The target is a bacterial transcriptional regulator of the PadR family.

Target sequence: MKKEPAGKADVLQGTLILLVLRTLNALGPLHGYGIARRIEQISEELLQLNQGTLYPALLRMEQEGWIASEWGASEKNRKAKFYSITASGRRQLARETEDWRRMASTIDRFLGAIPDNLAKDVS

Starting nanobody, numbered sequentially along the chain: QVQLVESGGGLVRTGGSLRLSCAASGSSSRVLAIKWYRQAPGLQREWIATIYVGDGIFYASSVEGRFTGSRENEETVYLYLNNLEPEDTAVYYCEVIVSDFLVSYWGQGTQVTVSS

Computed backbone of the complex, before any changes:
């Protein structure tokens, strides 16, 4: 069985909202391609963002009121739809961050624990 | 650890132009973006432009066509303010965002005053 080389992974289901909101909070406003590019740069190219997944998520996030869009222009007068995080979006970012931290901590207990048959019980 | 210095502000008449600069130093982390904001007294800080390293320069609709950004290098950017109006009077700030945890650094600001 051939192993894949170390490299890129797809964005985990359920983390896309967190990553988009965090990126827009720090680096926005951004157009959709720019959001994907920044996520890839921040992850040092370890994550790939599927365009077919991103745009439906942006639509949904806009419908929820977490992001807002307006038309803007680049330095060469190319128009693009730019997304910005809203006040509601910043509250959602805080919730997503807390949820992630709880999940990461939970997963660490499963992955970082010494197996029960090897560990001394200290409780 | 990053120091930012804005410069280039001053007093100018309506219709005039200024060049603002933002120079970052001391960063060992990769710079991802340099953003320009302005704040008039008693108002909320307003985003006006972002220069993305490895990408383009993007503007708020309020300044489109009048303000132009350029990048000398990853650590130094300019913002050209053209056709200035009294409502452009504000302190202009730059913010640098680096890759390390998306930490941001702010400069002290440079005053732009547009007279009639």

All structures and binding changes described here are computed predictions, not measurements.

## Mutant 1: CDR2

D55N with F58L is predicted to rank below the starting design, our first reference. In that design, binder Asp55 forms a salt bridge with target Arg38, and binder Phe58 lies against target His31, Ser74 and Phe82. The mutant has no reliable pose, and either the lost charge or the lost ring could be responsible.

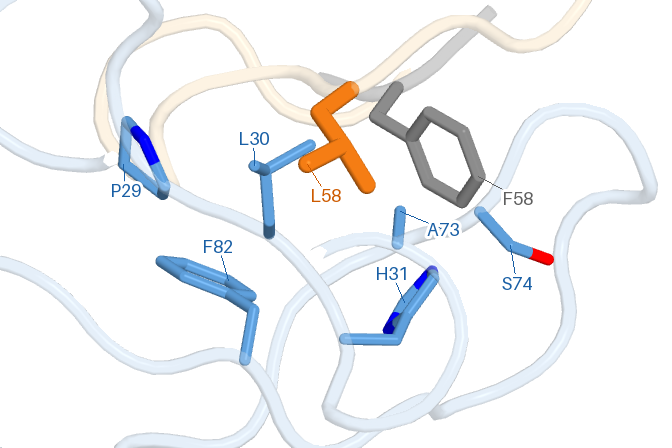
F58L beside target His31, Ser74 and Phe82, with the old side chain gray, the new one orange and target residues blue. Each close-up shows one of several predicted models, with close polar atoms joined by dashes; the description keeps to bonds found in a majority of the models.

## Mutant 2: CDR1 and CDR2

Given L32K and G56F, the nanobody is predicted to bind worse. Its Leu32 rests on target Leu27, while its Gly56 only grazes target Glu75. No dependable complex emerges. Charge beside a hydrophobic residue may be costly, as may a ring in place of flexible glycine.

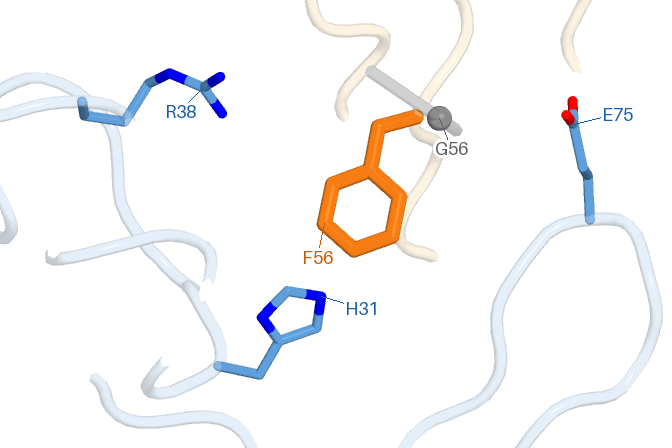
G56F overlaid on the reference pose, near target His31, Arg38 and Glu75.

## Mutant 3: CDR1 and CDR2

When K35E, V53P and Y59H are modeled, the complex is destabilized, and its geometry is uncertain. Binder Lys35 originally hydrogen-bonds to the backbone of target Ala26 and Gly28, a donor role that glutamate cannot fill. The other edits may also contribute: binder Val53 brushes target Gln41, and binder Tyr59 lies against target Ser74 and Glu75.

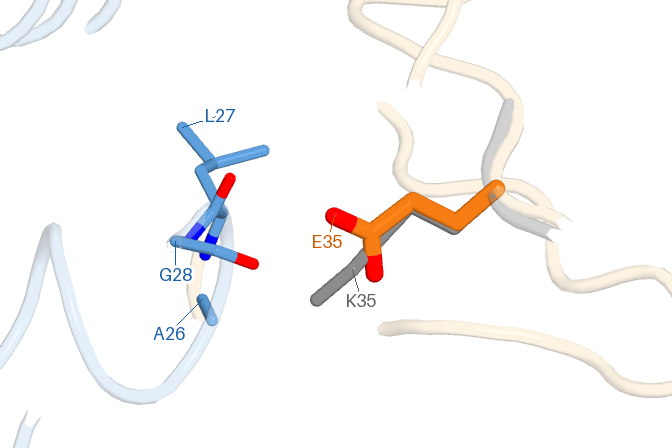
K35E overlaid on the reference pose, beside target Ala26, Leu27 and Gly28.

## Mutant 4: CDR1 and CDR2

K35E with Y52D falls below the reference in predicted binding. Binder Tyr52 hydrogen-bonds to the backbone of target Leu27 and Pro29 and leans on target Leu30 and Arg38. The mutant cannot be placed confidently, perhaps because both acids would face backbone carbonyls.

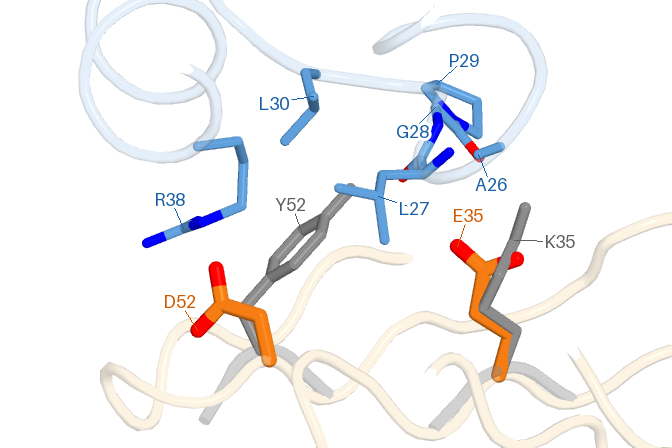
Y52D and K35E overlaid on the reference pose, near target Ala26 to Leu30 and Arg38.

## Mutant 5: CDR2

With Y52T alone, the nanobody is expected to bind about as well as before. Threonine scarcely reaches target Leu27, and the pose shifts. Binder Lys35, Trp47 and Ile57 lose contacts with target Gly28, Pro29 and Glu75, respectively. Binder Phe101 meets target Ser43, while binder Asp100 approaches the like-charged target Glu44. The rearrangement may compensate for the missing ring, but the reference is unchanged.

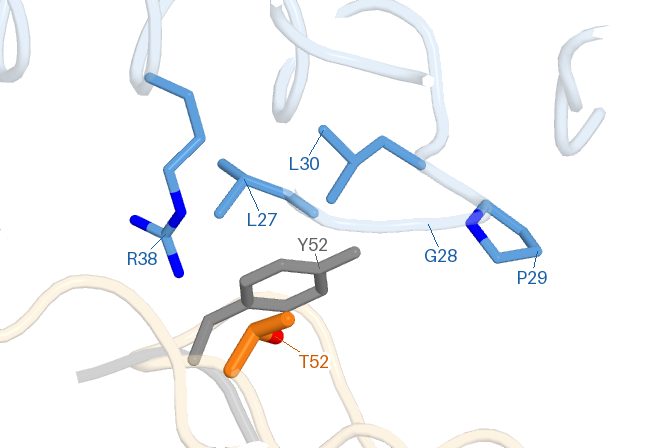
Y52T beside target Leu27, Pro29, Leu30 and Arg38.

## Mutant 6: CDR2

Modeling T50I, Y52I and F58N destabilizes the complex and leaves no credible pose. Binder Thr50 has only glancing contact with target Leu27 and Gly28, so removing the better-connected rings at binder positions 52 and 58 is a plausible cause.

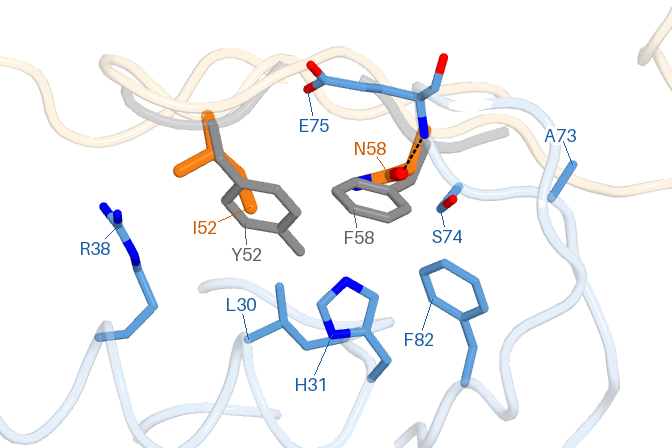
Y52I and F58N near target Leu30, His31, Arg38 and Phe82.

## Mutant 7: all three CDRs

The combination K35L, F58M and I97L is predicted to rank below the reference. Leucine cannot make the side-chain hydrogen bonds of binder Lys35, methionine removes the ring beside target Phe82, and I97L reshapes a contact with target Leu27. With the pose unresolved, these effects cannot be separated.

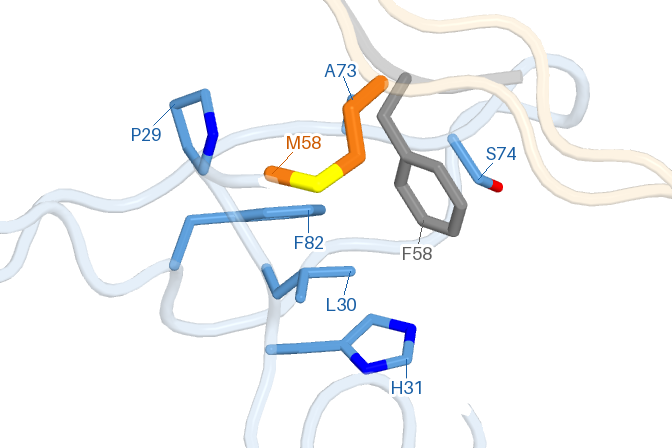
F58M overlaid on the reference pose, near target His31, Ser74 and Phe82.

## Mutant 8: CDR1 and CDR2

Given S29L and Y52F, the nanobody is predicted to bind better, and this mutant becomes the reference. Binder Phe52 gives up tyrosine's hydrogen bonds but packs against target Leu27, Leu30 and Arg38, suggesting that the hydroxyl is dispensable in this largely nonpolar site. Binder position 29 makes no lasting contact before or after, although an indirect contribution remains possible.

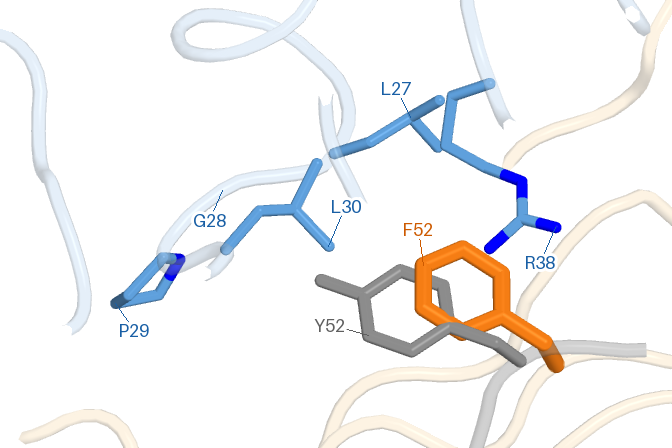
Y52F beside target Leu27, Pro29, Leu30 and Arg38.

## Mutant 9: CDR3

When I97L and F101N are modeled, the complex is strongly destabilized. Binder Ile97 sits against target Leu27, and binder Phe101 hydrogen-bonds through its backbone to target Arg22. Both replacements could in principle preserve these interactions, so the contacts do not explain why no firm pose is found.

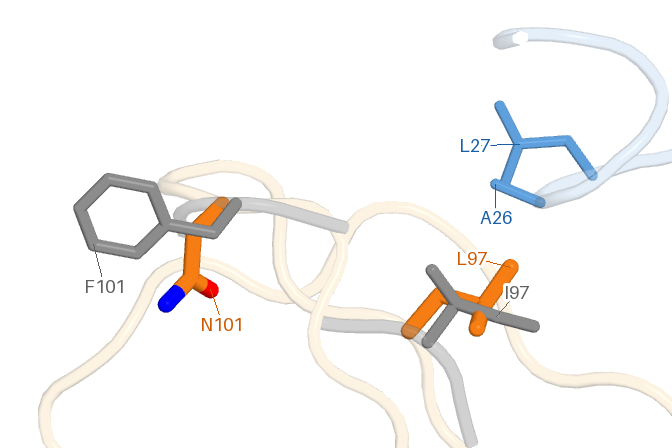
I97L and F101N near target Ala26 and Leu27.

## Mutant 10: CDR2 and CDR3

D55Q with L102N ranks far below the reference in predicted binding, without a trustworthy pose. Binder Leu102 nestles against the helical target residues Arg22, Ala26 and Ile42, a surface probably ill suited to polar asparagine. D55Q also removes the charge that pairs with target Arg38.

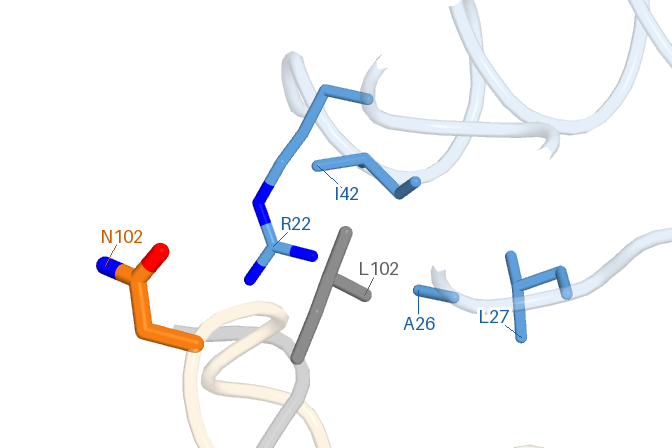
L102N overlaid on the reference pose, beside target Arg22, Ala26 and Ile42.

## Mutant 11: CDR3

With S99L, the nanobody is expected to bind better, and the edit is carried forward. Serine has no stable target contact, whereas leucine reaches target Gln41 and Ile42, presumably extending the hydrophobic packing along that helix. Binder Arg30 also gains a salt bridge with target Glu44.

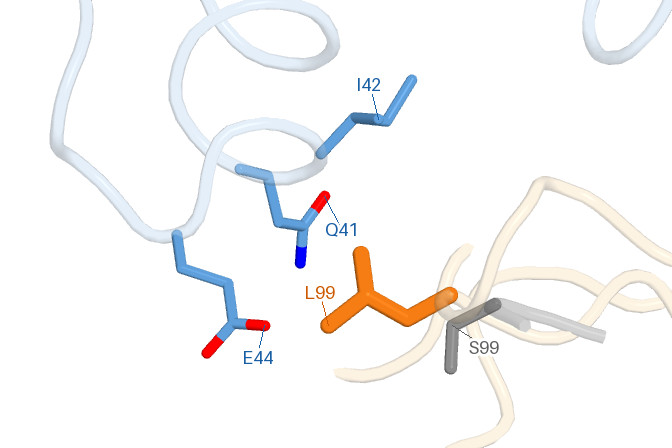
S99L beside target Gln41, Ile42 and Glu44.

## Mutant 12: CDR3

Modeling F101Y and L102R greatly destabilizes the complex, whose arrangement becomes uncertain. Tyrosine could keep the backbone bond to target Arg22. Arginine at binder position 102, however, would bring a positive charge toward that same residue and replace the leucine covering target Ala26 and Ile42, making it the likelier cause.

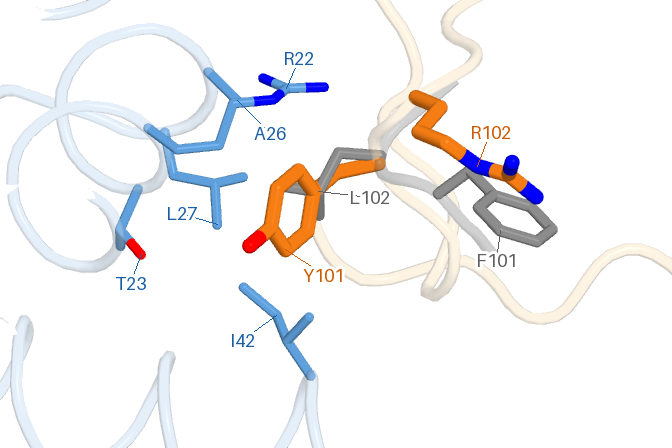
L102R and F101Y overlaid on the reference pose, near target Arg22, Ala26 and Ile42.

## Mutant 13: CDR1

R30K with L32Y is predicted to rank about level with the reference, which stays in place. Binder Tyr32 keeps leucine's contacts with target Leu27 and Gln41, extends to target Arg38 and Ile42, and hydrogen-bonds to Arg38 and Gln41. Binder Lys30 loses the salt bridge to target Glu44, so gain and loss may cancel.

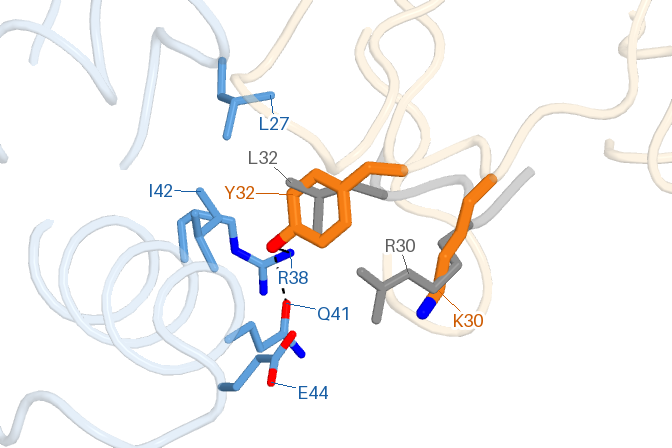
L32Y and R30K near target Leu27, Arg38, Gln41, Ile42 and Glu44.

## Mutant 14: CDR2

Given F52L alone, the nanobody is predicted to bind much worse, and no convincing pose remains. Hydrophobicity thus seems insufficient between target Leu27, Leu30 and Arg38. A flat ring probably supports this binding geometry, since threonine was tolerated only with a shifted pose.

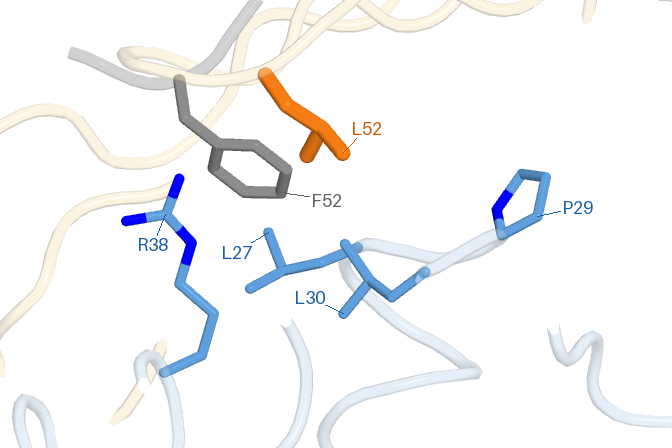
F52L beside target Leu27, Leu30 and Arg38.

## Mutant 15: CDR2

When I57K and F58M are modeled, the complex is essentially unaffected, and neither edit is kept. Binder Lys57 touches target Glu75 but loses isoleucine's backbone hydrogen bond to it. Binder Met58 stays on target Phe82 while exchanging target His31 for Pro29 and Leu30, and binder Lys35 gains contact with target Leu27. A flexible nonpolar chain can apparently replace the ring here.

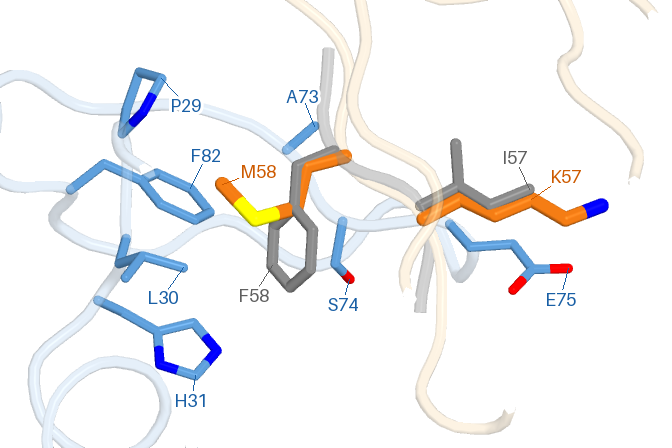
F58M and I57K near target Pro29, Leu30, His31, Glu75 and Phe82.

## Mutant 16: CDR1 and CDR2

L32I with F58Y is predicted to rank above the reference and replaces it. Binder Ile32 retains the contacts with target Leu27 and Gln41. Binder Tyr58 stays on target Phe82, adds target Leu30, and now hydrogen-bonds to target His31, while binder Leu99 reaches target Glu44. The new hydrogen bond is a plausible source of the gain, though neither edit is tested alone.

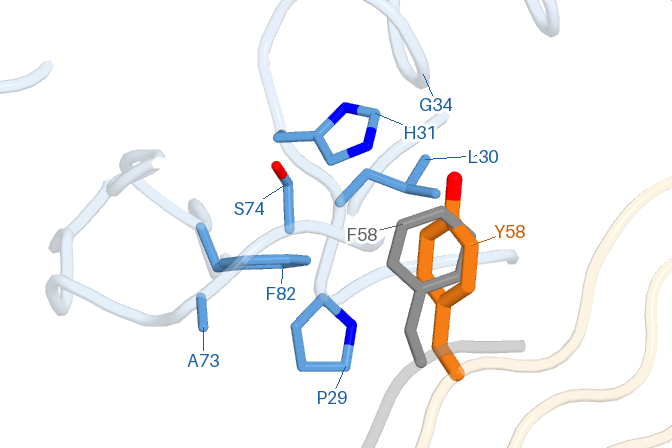
F58Y beside target Leu30, His31 and Phe82.

## Mutant 17: CDR3

With I97L and L102F, the nanobody is expected to bind much worse, and it cannot be positioned reliably. Binder Leu102 packs against target Arg22, Ala26 and Ile42, with a backbone bond to Arg22, and phenylalanine may be too bulky there. Yet I97L, beside target Leu27, recurs from earlier unfavorable mutants and could equally be responsible.

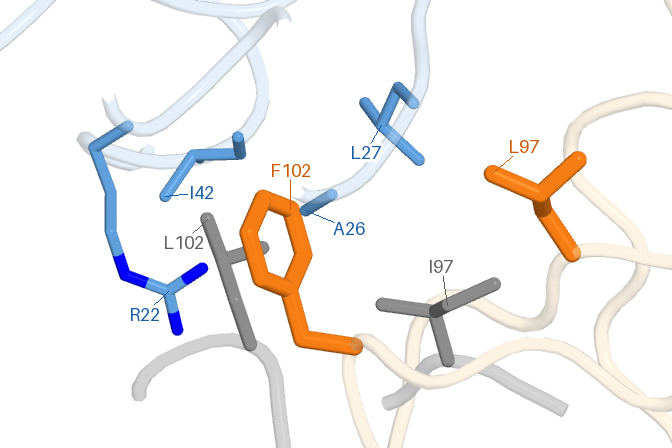
L102F and I97L near target Arg22, Ala26, Leu27 and Ile42.

## Mutant 18: CDR1 and CDR2

Modeling R30L and Y58T destabilizes the complex. Leucine at binder position 30 forfeits the salt bridge with target Glu44. Binder Thr58 only skims target Pro29 and Phe82, apparently too short to reproduce tyrosine's packing or its hydrogen bond to target His31.

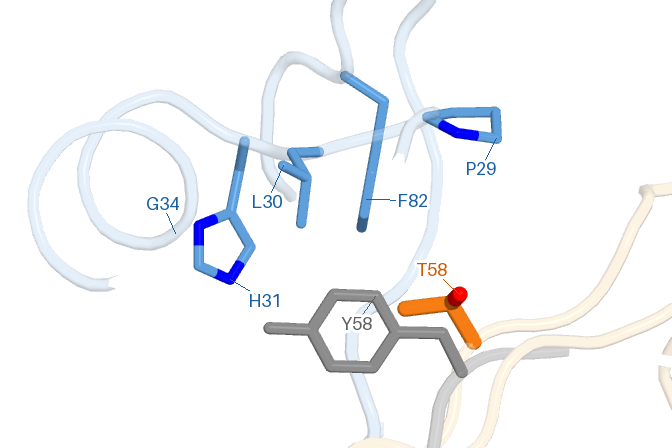
Y58T near target Pro29, His31 and Phe82.

## Mutant 19: CDR2 and CDR3

G54D, G56E and F101G together are predicted to rank above the reference, and all are kept. Neither original glycine holds a steady contact, whereas binder Asp54 and Glu56 both form salt bridges with target Arg38, taking over from binder Asp55. Glu56 also hydrogen-bonds to target His31, and binder Tyr58 gains contact with target Pro29. Binder Gly101 preserves the backbone bond to target Arg22. The acids plausibly drive the improvement, although their effect is not isolated.

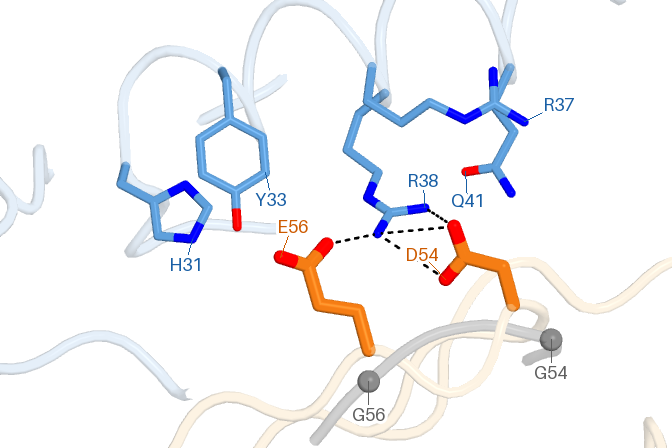
G56E and G54D near target His31, Arg37 and Arg38.

## What the target favors

The best design is mutant 19, which carries S29L, L32I, Y52F, G54D, G56E, F58Y, S99L and F101G. It has a confidently modeled interface and is predicted to rank far above the start.

Final sequence: QVQLVESGGGLVRTGGSLRLSCAASGSSLRVIAIKWYRQAPGLQREWIATIFVDDEIYYASSVEGRFTGSRENEETVYLYLNNLEPEDTAVYYCEVIVLDGLVSYWGQGTQVTVSS

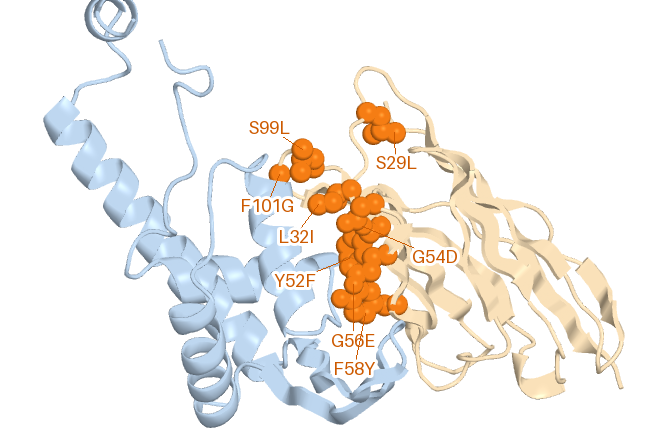
The final complex, with the target pale blue, the binder pale orange and side chains that differ from the start as orange spheres.

The predictions favor nonpolar coverage of target Leu27 and Ile42, supplied by binder Ile32, Ile97, Leu99 and Leu102, with framework Trp47 on target Pro29. They favor phenylalanine at binder position 52, and at 58 a long side chain reaching target Phe82, preferably tyrosine bonded to target His31.

Around this core, the favored polar partners are binder Asp54 and Glu56 for target Arg38, binder Arg30 for target Glu44, and binder Lys35 for the backbone of target Ala26 and Gly28. Binder position 101 reaches target Arg22 through its backbone and can be glycine.

The clearest edit to avoid is F52L. Short polar residues at binder position 58 and replacements of binder Lys35, Ile97 or Leu102 are also disfavored, with the caveat that these were modeled only alongside other edits.